The site on this molybdate transport repressor ModE-like protein, from Actinocrispum wychmicini, poses a mixed chemical problem. It is largely helical, with small and aliphatic side chains lying among histidines and charged groups, so a nanobody must cover nonpolar surface without stranding the polar atoms beside it. All structures and binding effects here are predicted rather than measured.

The target: MVERRTKVSARHRHGENVSLRQLEYFVATASHRTITAAARKLGVSQSTLSQQLSELERIVGARLLVRHSGGVTLTEAGRVLAGRAQRVLTEVGHAVLATRAAAHRDPRS

The starting nanobody, and first lead: QVQLQESGGGLVQAGGSLTLSCAVSGLTFSFLSFGWFRQAPGKEREFVAAISPGDGRTYYTDSVKGRFTISRDNAKNTVFLQMNSLKPEDTAVYYCAAEFEVYPTGPLSEGDVDYWGQGTQVTVSS

Here is the predicted structure of the unmutated complex.
Amino acid sequence: MVERRTKVSARHRHGENVSLRQLEYFVATASHRTITAAARKLGVSQSTLSQQLSELERIVGARLLVRHSGGVTLTEAGRVLAGRAQRVLTEVGHAVLATRAAAHRDPRS
Amino acid sequence: QVQLQESGGGLVQAGGSLTLSCAVSGLTFSFLSFGWFRQAPGKEREFVAAISPGDGRTYYTDSVKGRFTISRDNAKNTVFLQMNSLKPEDTAVYYCAAEFEVYPTGPLSEGDVDYWGQGTQVTVSS
Repeated sequence: MVERRTKVSARHRHGENVSLRQLEYFVATASHRTITAAARKLGVSQSTLSQQLSELERIVGARLLVRHSGGVTLTEAGRVLAGRAQRVLTEVGHAVLATRAAAHRDPRS
Repeated sequence: QVQLQESGGGLVQAGGSLTLSCAVSGLTFSFLSFGWFRQAPGKEREFVAAISPGDGRTYYTDSVKGRFTISRDNAKNTVFLQMNSLKPEDTAVYYCAAEFEVYPTGPLSEGDVDYWGQGTQVTVSS
């Protein structure tokens, strides 16, 4: 007799929990090639930046960065995400710009 | 460390064309916004053109629209400004500019530029 299993159903979808802030931090790190330089540009502590990058890797389920004495380099997964994240952040910026332009043309704005 | 090196300037007859180049080193090129500014004698430096990272959207000041084209070659780490139908009022020192913006959104503002080139002279004779 096969017993019916009750599904414990709440699987968190880690990819759905990626934040814009984590993408910001990742792209800045990829651009500046060290945690120190990226943290300075972002105005955050190195520990905060490093923690958020590790959390992003956990959520995505892949290593994105390789850390070494001279800084950081991207893994292949990191290169894929960096290209995609760059497009996302650019589109956010363009969305804000387009919204502001529409508001200036509205008689009530 | 981070260097922007312009080339391609010179003397050209009105109606002529020039291509400016800007070689970029020391940062990851594909994440930067790039632009060109120019400064005519006795005038403040003014925005000319910009190109965003990612999708490569371009922006131009009104006086150059339809005549100038900015482009980027990520494989060569080089930014270009193709200048056609040149006029004497285009005479200026042209500067390459680079900026990292988390949310790249359009024309560069001089105060937000992170890195400048040394400039290249363009002179358009009438």

Numbering runs sequentially along each chain, not by an antibody scheme. Every mutation is in the binder.

Owing to Y103L/T105K, the modelled complex weakens greatly, and no reliable pose emerges. In the lead, CDR3's Tyr103 hydrogen-bonds to target Glu24 and lies against Leu89 and Val92, while binder Thr105 rests on target Gly93. Leucine cannot make that bond, and lysine may fit poorly so close to a helix.

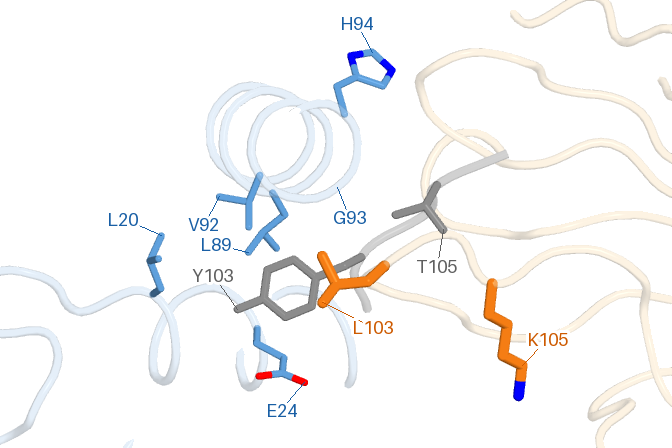
Y103L/T105K near target Glu24, Leu89, Val92 and Gly93, with old side chains gray, new ones orange and target residues blue. Throughout, dashed lines are the polar contacts of just the one model drawn; the text counts only contacts that most of the models share.

One would expect the L27V/F31L/L32Q variant to bind far more tightly than the start, and it becomes the current lead. In CDR1, Leu31 keeps phenylalanine's contacts with target Val27, Ala30, Ser31 and Ala82 and adds Gln86. Binder Gln32 hydrogen-bonds to target Ser31, which leucine only grazed, while binder Val27 stays peripheral. Elsewhere, binder Thr28 gains a backbone bond to target Ser31, and binder Glu99 and Phe100 bond to target Lys41, although binder Arg57 loses its salt bridge to Glu91. CDR1 probably seats better, but no single mutation can be credited.

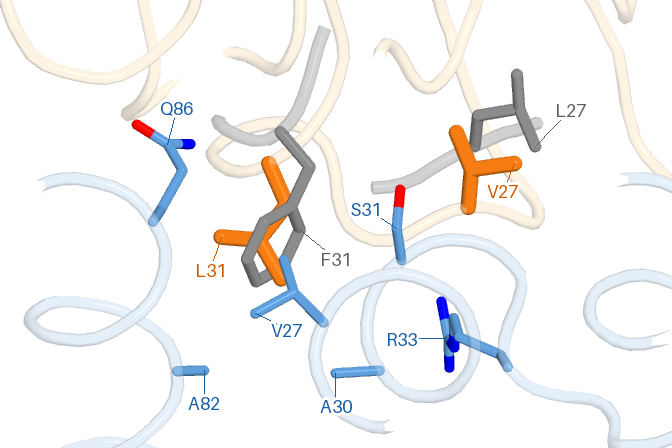
F31L and L27V near target Val27, Ala30, Ser31, Arg33, Ala82 and Gln86.

T105R/Y115L is worth a look, because it severely impairs predicted binding. Binder Thr105 lay against target Gly93, His94 and Leu97; arginine loses His94 and brings its charge near the target's Arg100. Binder Leu115 gives up tyrosine's hydrogen bond and packing with target His32, and the Glu99 salt bridge also goes.

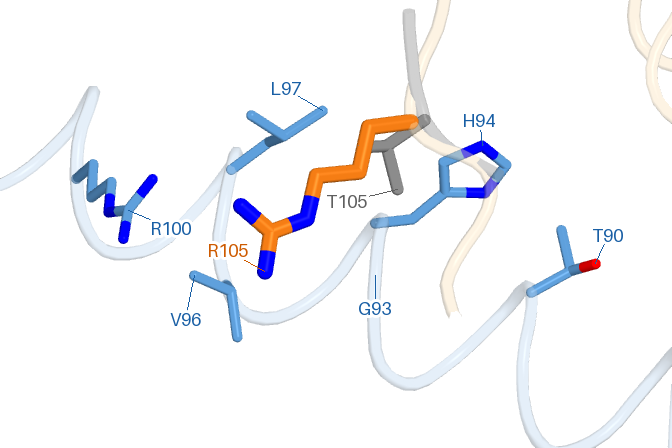
T105R near target Gly93, His94, Leu97 and Arg100.

Seemingly, the L31N/Y59W variant's computed affinity is far below the current lead's, with no dependable pose. Asparagine would put an amide on the mostly nonpolar patch that binder Leu31 covers. Tryptophan enlarges CDR2's Tyr59, which only brushed target His94. Either could be responsible.

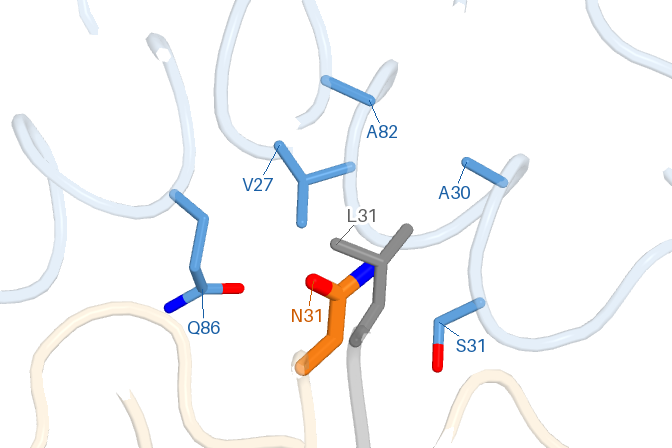
L31N near target Val27, Ala30, Ser31, Ala82 and Gln86.

Carrying S30V/G54E, the binder is predicted to attach about as firmly as the current lead, which stays. Both original residues made backbone hydrogen bonds to target Gln86. Binder Val30 has no lasting contact, while binder Glu54 settles against target Gln86 and Arg87, so losses and gains may cancel.

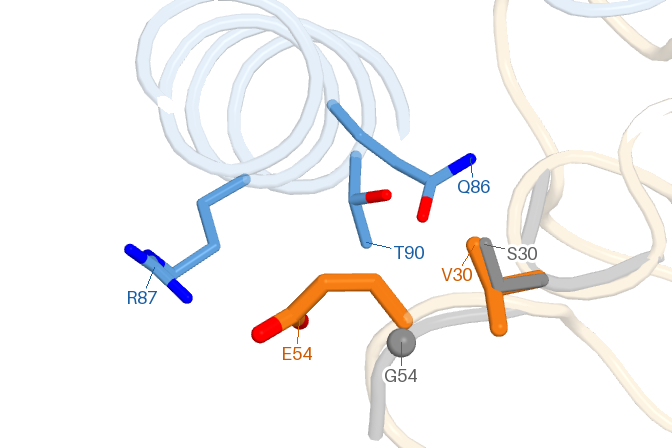
G54E and S30V near target Gln86, Arg87 and Thr90.

With L31T/P104Y, the predicted complex weakens sharply and has no trustworthy pose. Threonine is shorter and more polar than binder Leu31, probably a poor cover for target Val27 and Ala30. Tyrosine replaces the compact Pro104 that sat on target Thr90, and may also loosen CDR3.

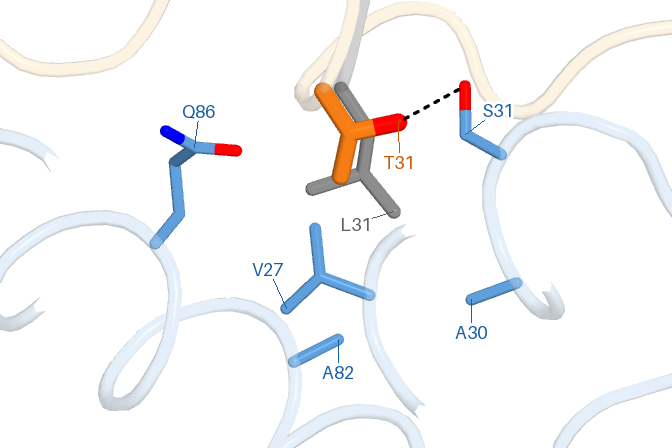
L31T near target Val27, Ala30, Ser31, Ala82 and Gln86.

The G26N/E99Y variant would be expected to bind far more weakly than the current lead. Binder residue 26 remains marginal, near target Arg33, but Tyr99 forfeits glutamate's salt bridge to target Lys41. Binder Asp112 loses its bond to that lysine too, and Tyr115 its bond to target His32, suggesting that these polar contacts support one another.

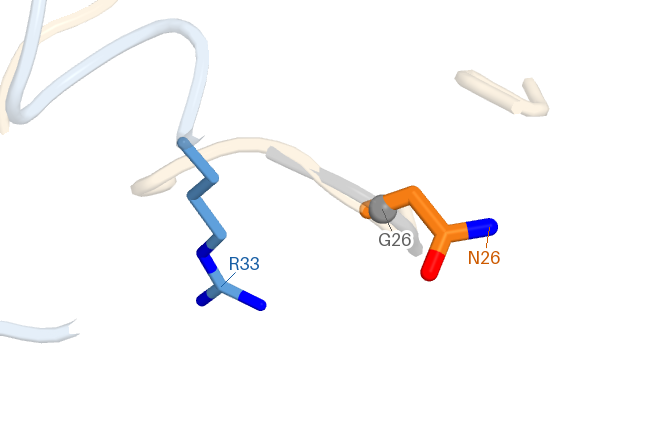
G26N near target Arg33.

E99M/F100S/P104E deserves a look, because it impairs modelled binding and shifts the pose. Methionine cannot pair with target Lys41. Binder Phe100 covered target Val27, Ala28, Ser31 and His32, whereas serine merely skims His32 and Lys41. Binder residue 104 moves from target Thr90 to Val96, and binder Leu31 loses part of its patch.

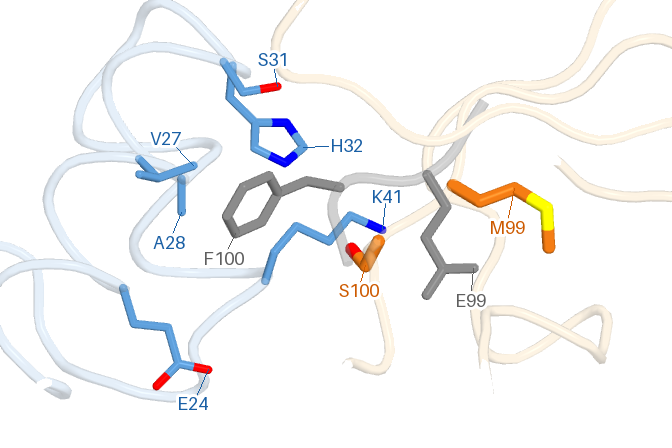
F100S and E99M near target Val27, Ala28, Ser31, His32 and Lys41.

For V27L/Q32L/F100L, predicted affinity appears much lower than the current lead's, and the nanobody docks differently. Binder Leu27 now meets target Gly93 and Leu97, and Leu100 meets Gln86 and Arg87. Binder Leu32, unable to hydrogen-bond to target Ser31, just grazes Gln86. The starting design already had leucines at 27 and 32, so the missing aromatic ring may be what permits the move.

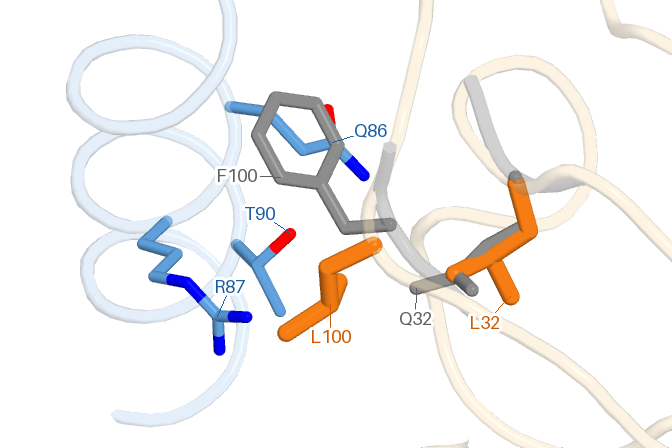
F100L and Q32L near target Gln86, Arg87 and Thr90, with the old binder laid onto the new pose.

Bearing R57K/Y103K/Y115K, the binder is expected to attach much less firmly, and cannot be placed with confidence. The original residues both hydrogen-bonded and packed: Arg57 with target His94, Tyr103 with Glu24 and Tyr115 with His32. Lysine can donate hydrogen bonds but lacks their flat faces, which plausibly matters.

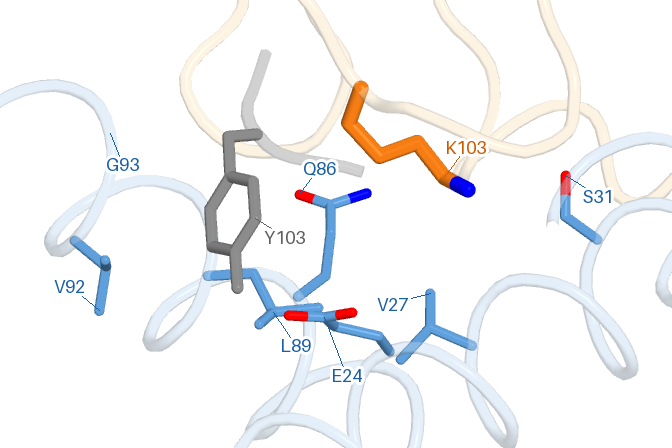
Y103K near target Glu24, Leu89, Val92 and Gly93, with the variant laid onto the earlier design's pose.

Owing to D114W/Y115R, the computed complex is far weaker, again without a credible pose. Binder Asp114 formed a salt bridge with target Lys41, and both it and Tyr115 lay against target His32. Removing an acid and adding a base probably suits the lysine's surroundings badly.

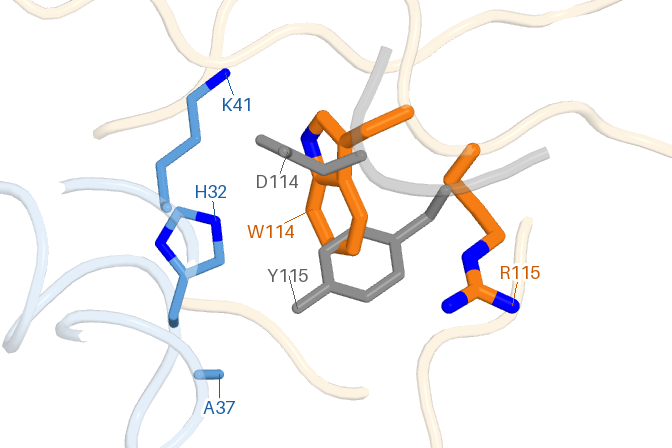
D114W and Y115R near target His32, Ala37 and Lys41.

One would expect L31H/T105Y/D114E to bind far more weakly than the current lead, and its pose is unresolved. Histidine makes binder position 31 polar, tyrosine adds bulk over target Gly93, and glutamate keeps the charge that paired with target Lys41 but lengthens its reach. Their effects cannot be separated.

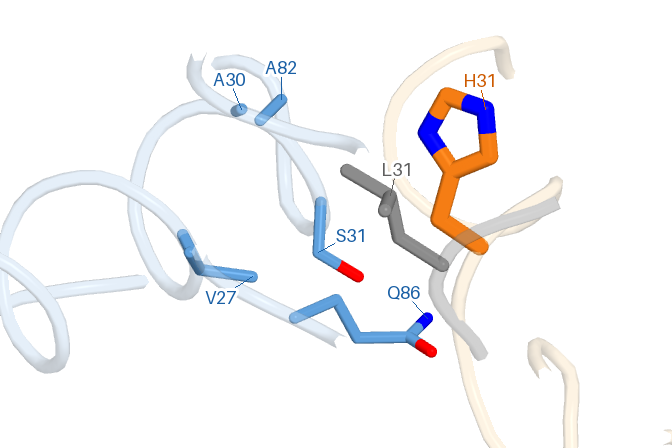
L31H near target Val27, Ala30, Ser31, Ala82 and Gln86, with the variant laid onto the earlier design's pose.

P53S/V102R merits a look, because it improves predicted binding, and it becomes the current lead. In CDR2, Ser53 hydrogen-bonds to target Gln86, which proline only leaned on. In CDR3, Val102 touched target Glu24; arginine instead packs against Leu42 and hydrogen-bonds to the backbone of Lys41 and Leu42. These residues end a helix, where exposed carbonyls generally welcome a positive donor. Binder Leu31 also gains a backbone bond to target Ser31. Either mutation, or both, may supply the gain.

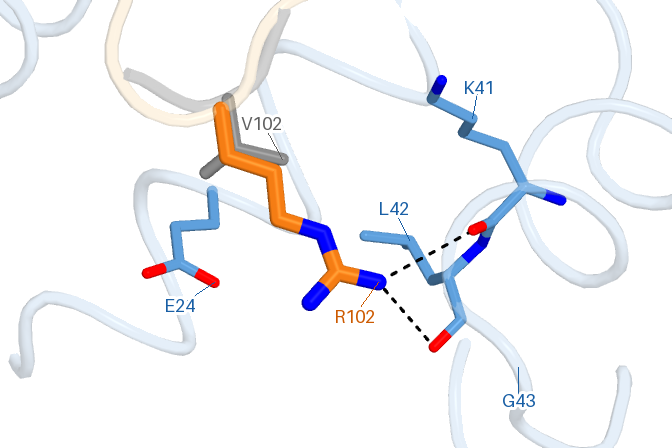
V102R near target Glu24, Lys41, Leu42 and Gly43.

Seemingly, F100S/Y103H/T105R has far lower modelled affinity than the new lead. Binder Ser100 hydrogen-bonds to target His32 but leaves Val27, Ala28 and Ser31 uncovered. Binder His103 and Arg105 retain none of their predecessors' contacts, and Arg102 lets go of target Leu42, so much of CDR3 disengages.

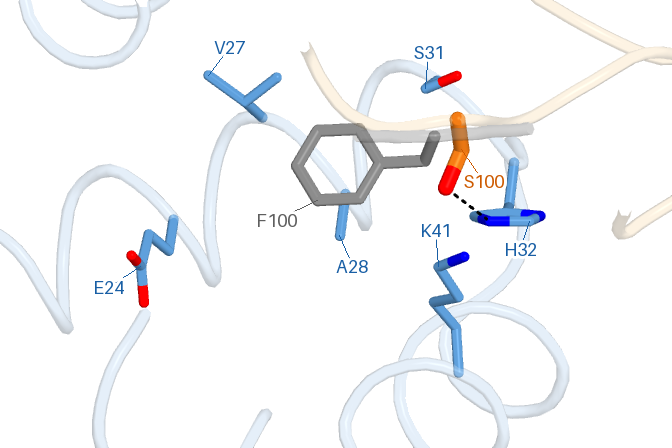
F100S near target Val27, Ala28, Ser31, His32 and Lys41.

Carrying R57S/F100D, the binder is predicted to hold far less firmly. Binder Ser57 loses arginine's grip on target His94. Binder Asp100 keeps target Ala28 and the backbone bond to Lys41, and hydrogen-bonds to His32, but abandons Val27 and Ser31. The new polar bond apparently cannot offset the combined losses.

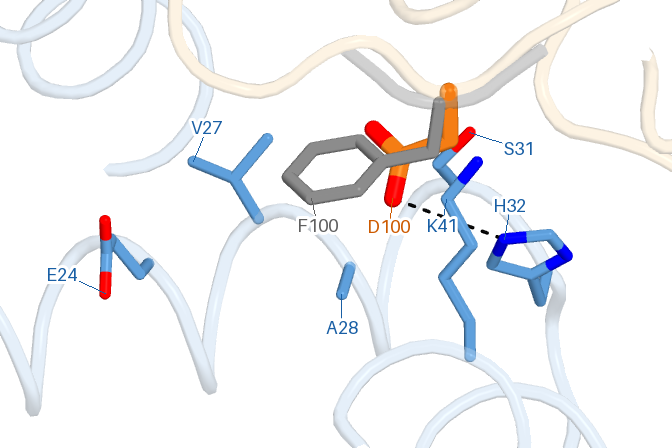
F100D near target Val27, Ala28, Ser31, His32 and Lys41.

With S52Y/F100D/S109D, the predicted complex weakens greatly and no convincing pose remains. Neither binder serine had a stable target contact, so the contacts do not explain their part. Aspartate again replaces the Phe100 ring, putting charge against a partly nonpolar surface.

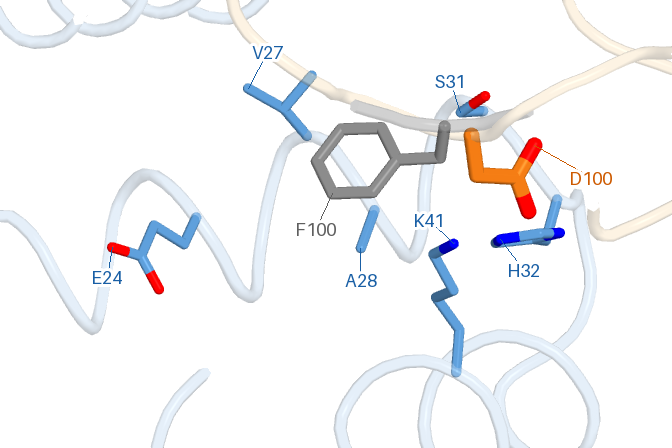
F100D near target Val27, Ala28, Ser31, His32 and Lys41, with the variant laid onto the earlier design's pose.

The best design overall combines L27V/F31L/L32Q with P53S/V102R. It is predicted to bind far better than the start, although confidence in its interface is only moderate.

Its sequence: QVQLQESGGGLVQAGGSLTLSCAVSGVTFSLQSFGWFRQAPGKEREFVAAISSGDGRTYYTDSVKGRFTISRDNAKNTVFLQMNSLKPEDTAVYYCAAEFERYPTGPLSEGDVDYWGQGTQVTVSS

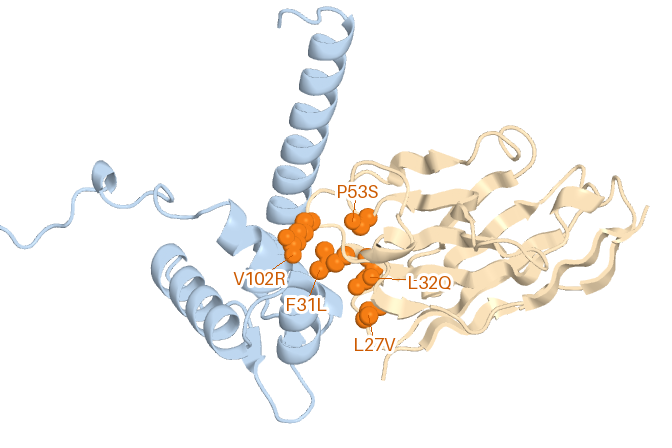
The whole final complex, with the target pale blue, the binder pale orange and side chains that differ from the start as orange spheres.

The predictions favor nonpolar cover at the center of this site: binder Leu31 over target Val27 and Ala30, an aromatic Phe100 over target Val27 through His32, and Tyr103 spanning Leu89 and Val92 while bonding to Glu24. Compact residues at binder positions 104 and 105 suit the helix around target Thr90 and Gly93.

Around that center, they favor matched polar partners: binder Gln32 for target Ser31, Ser53 for Gln86, Arg57 for His94 and Tyr115 for His32. Target Lys41 is best served by the acids Glu99 and Asp114, with binder Arg102 reaching the backbone at that helix end.

They disfavor polar residues at binder position 31, losing the rings at 100, 103 or 115, long or bulky side chains at 105, and stripping acids from around target Lys41. Since every candidate changes several residues, these preferences are inferred from combinations, and none is established for one position alone.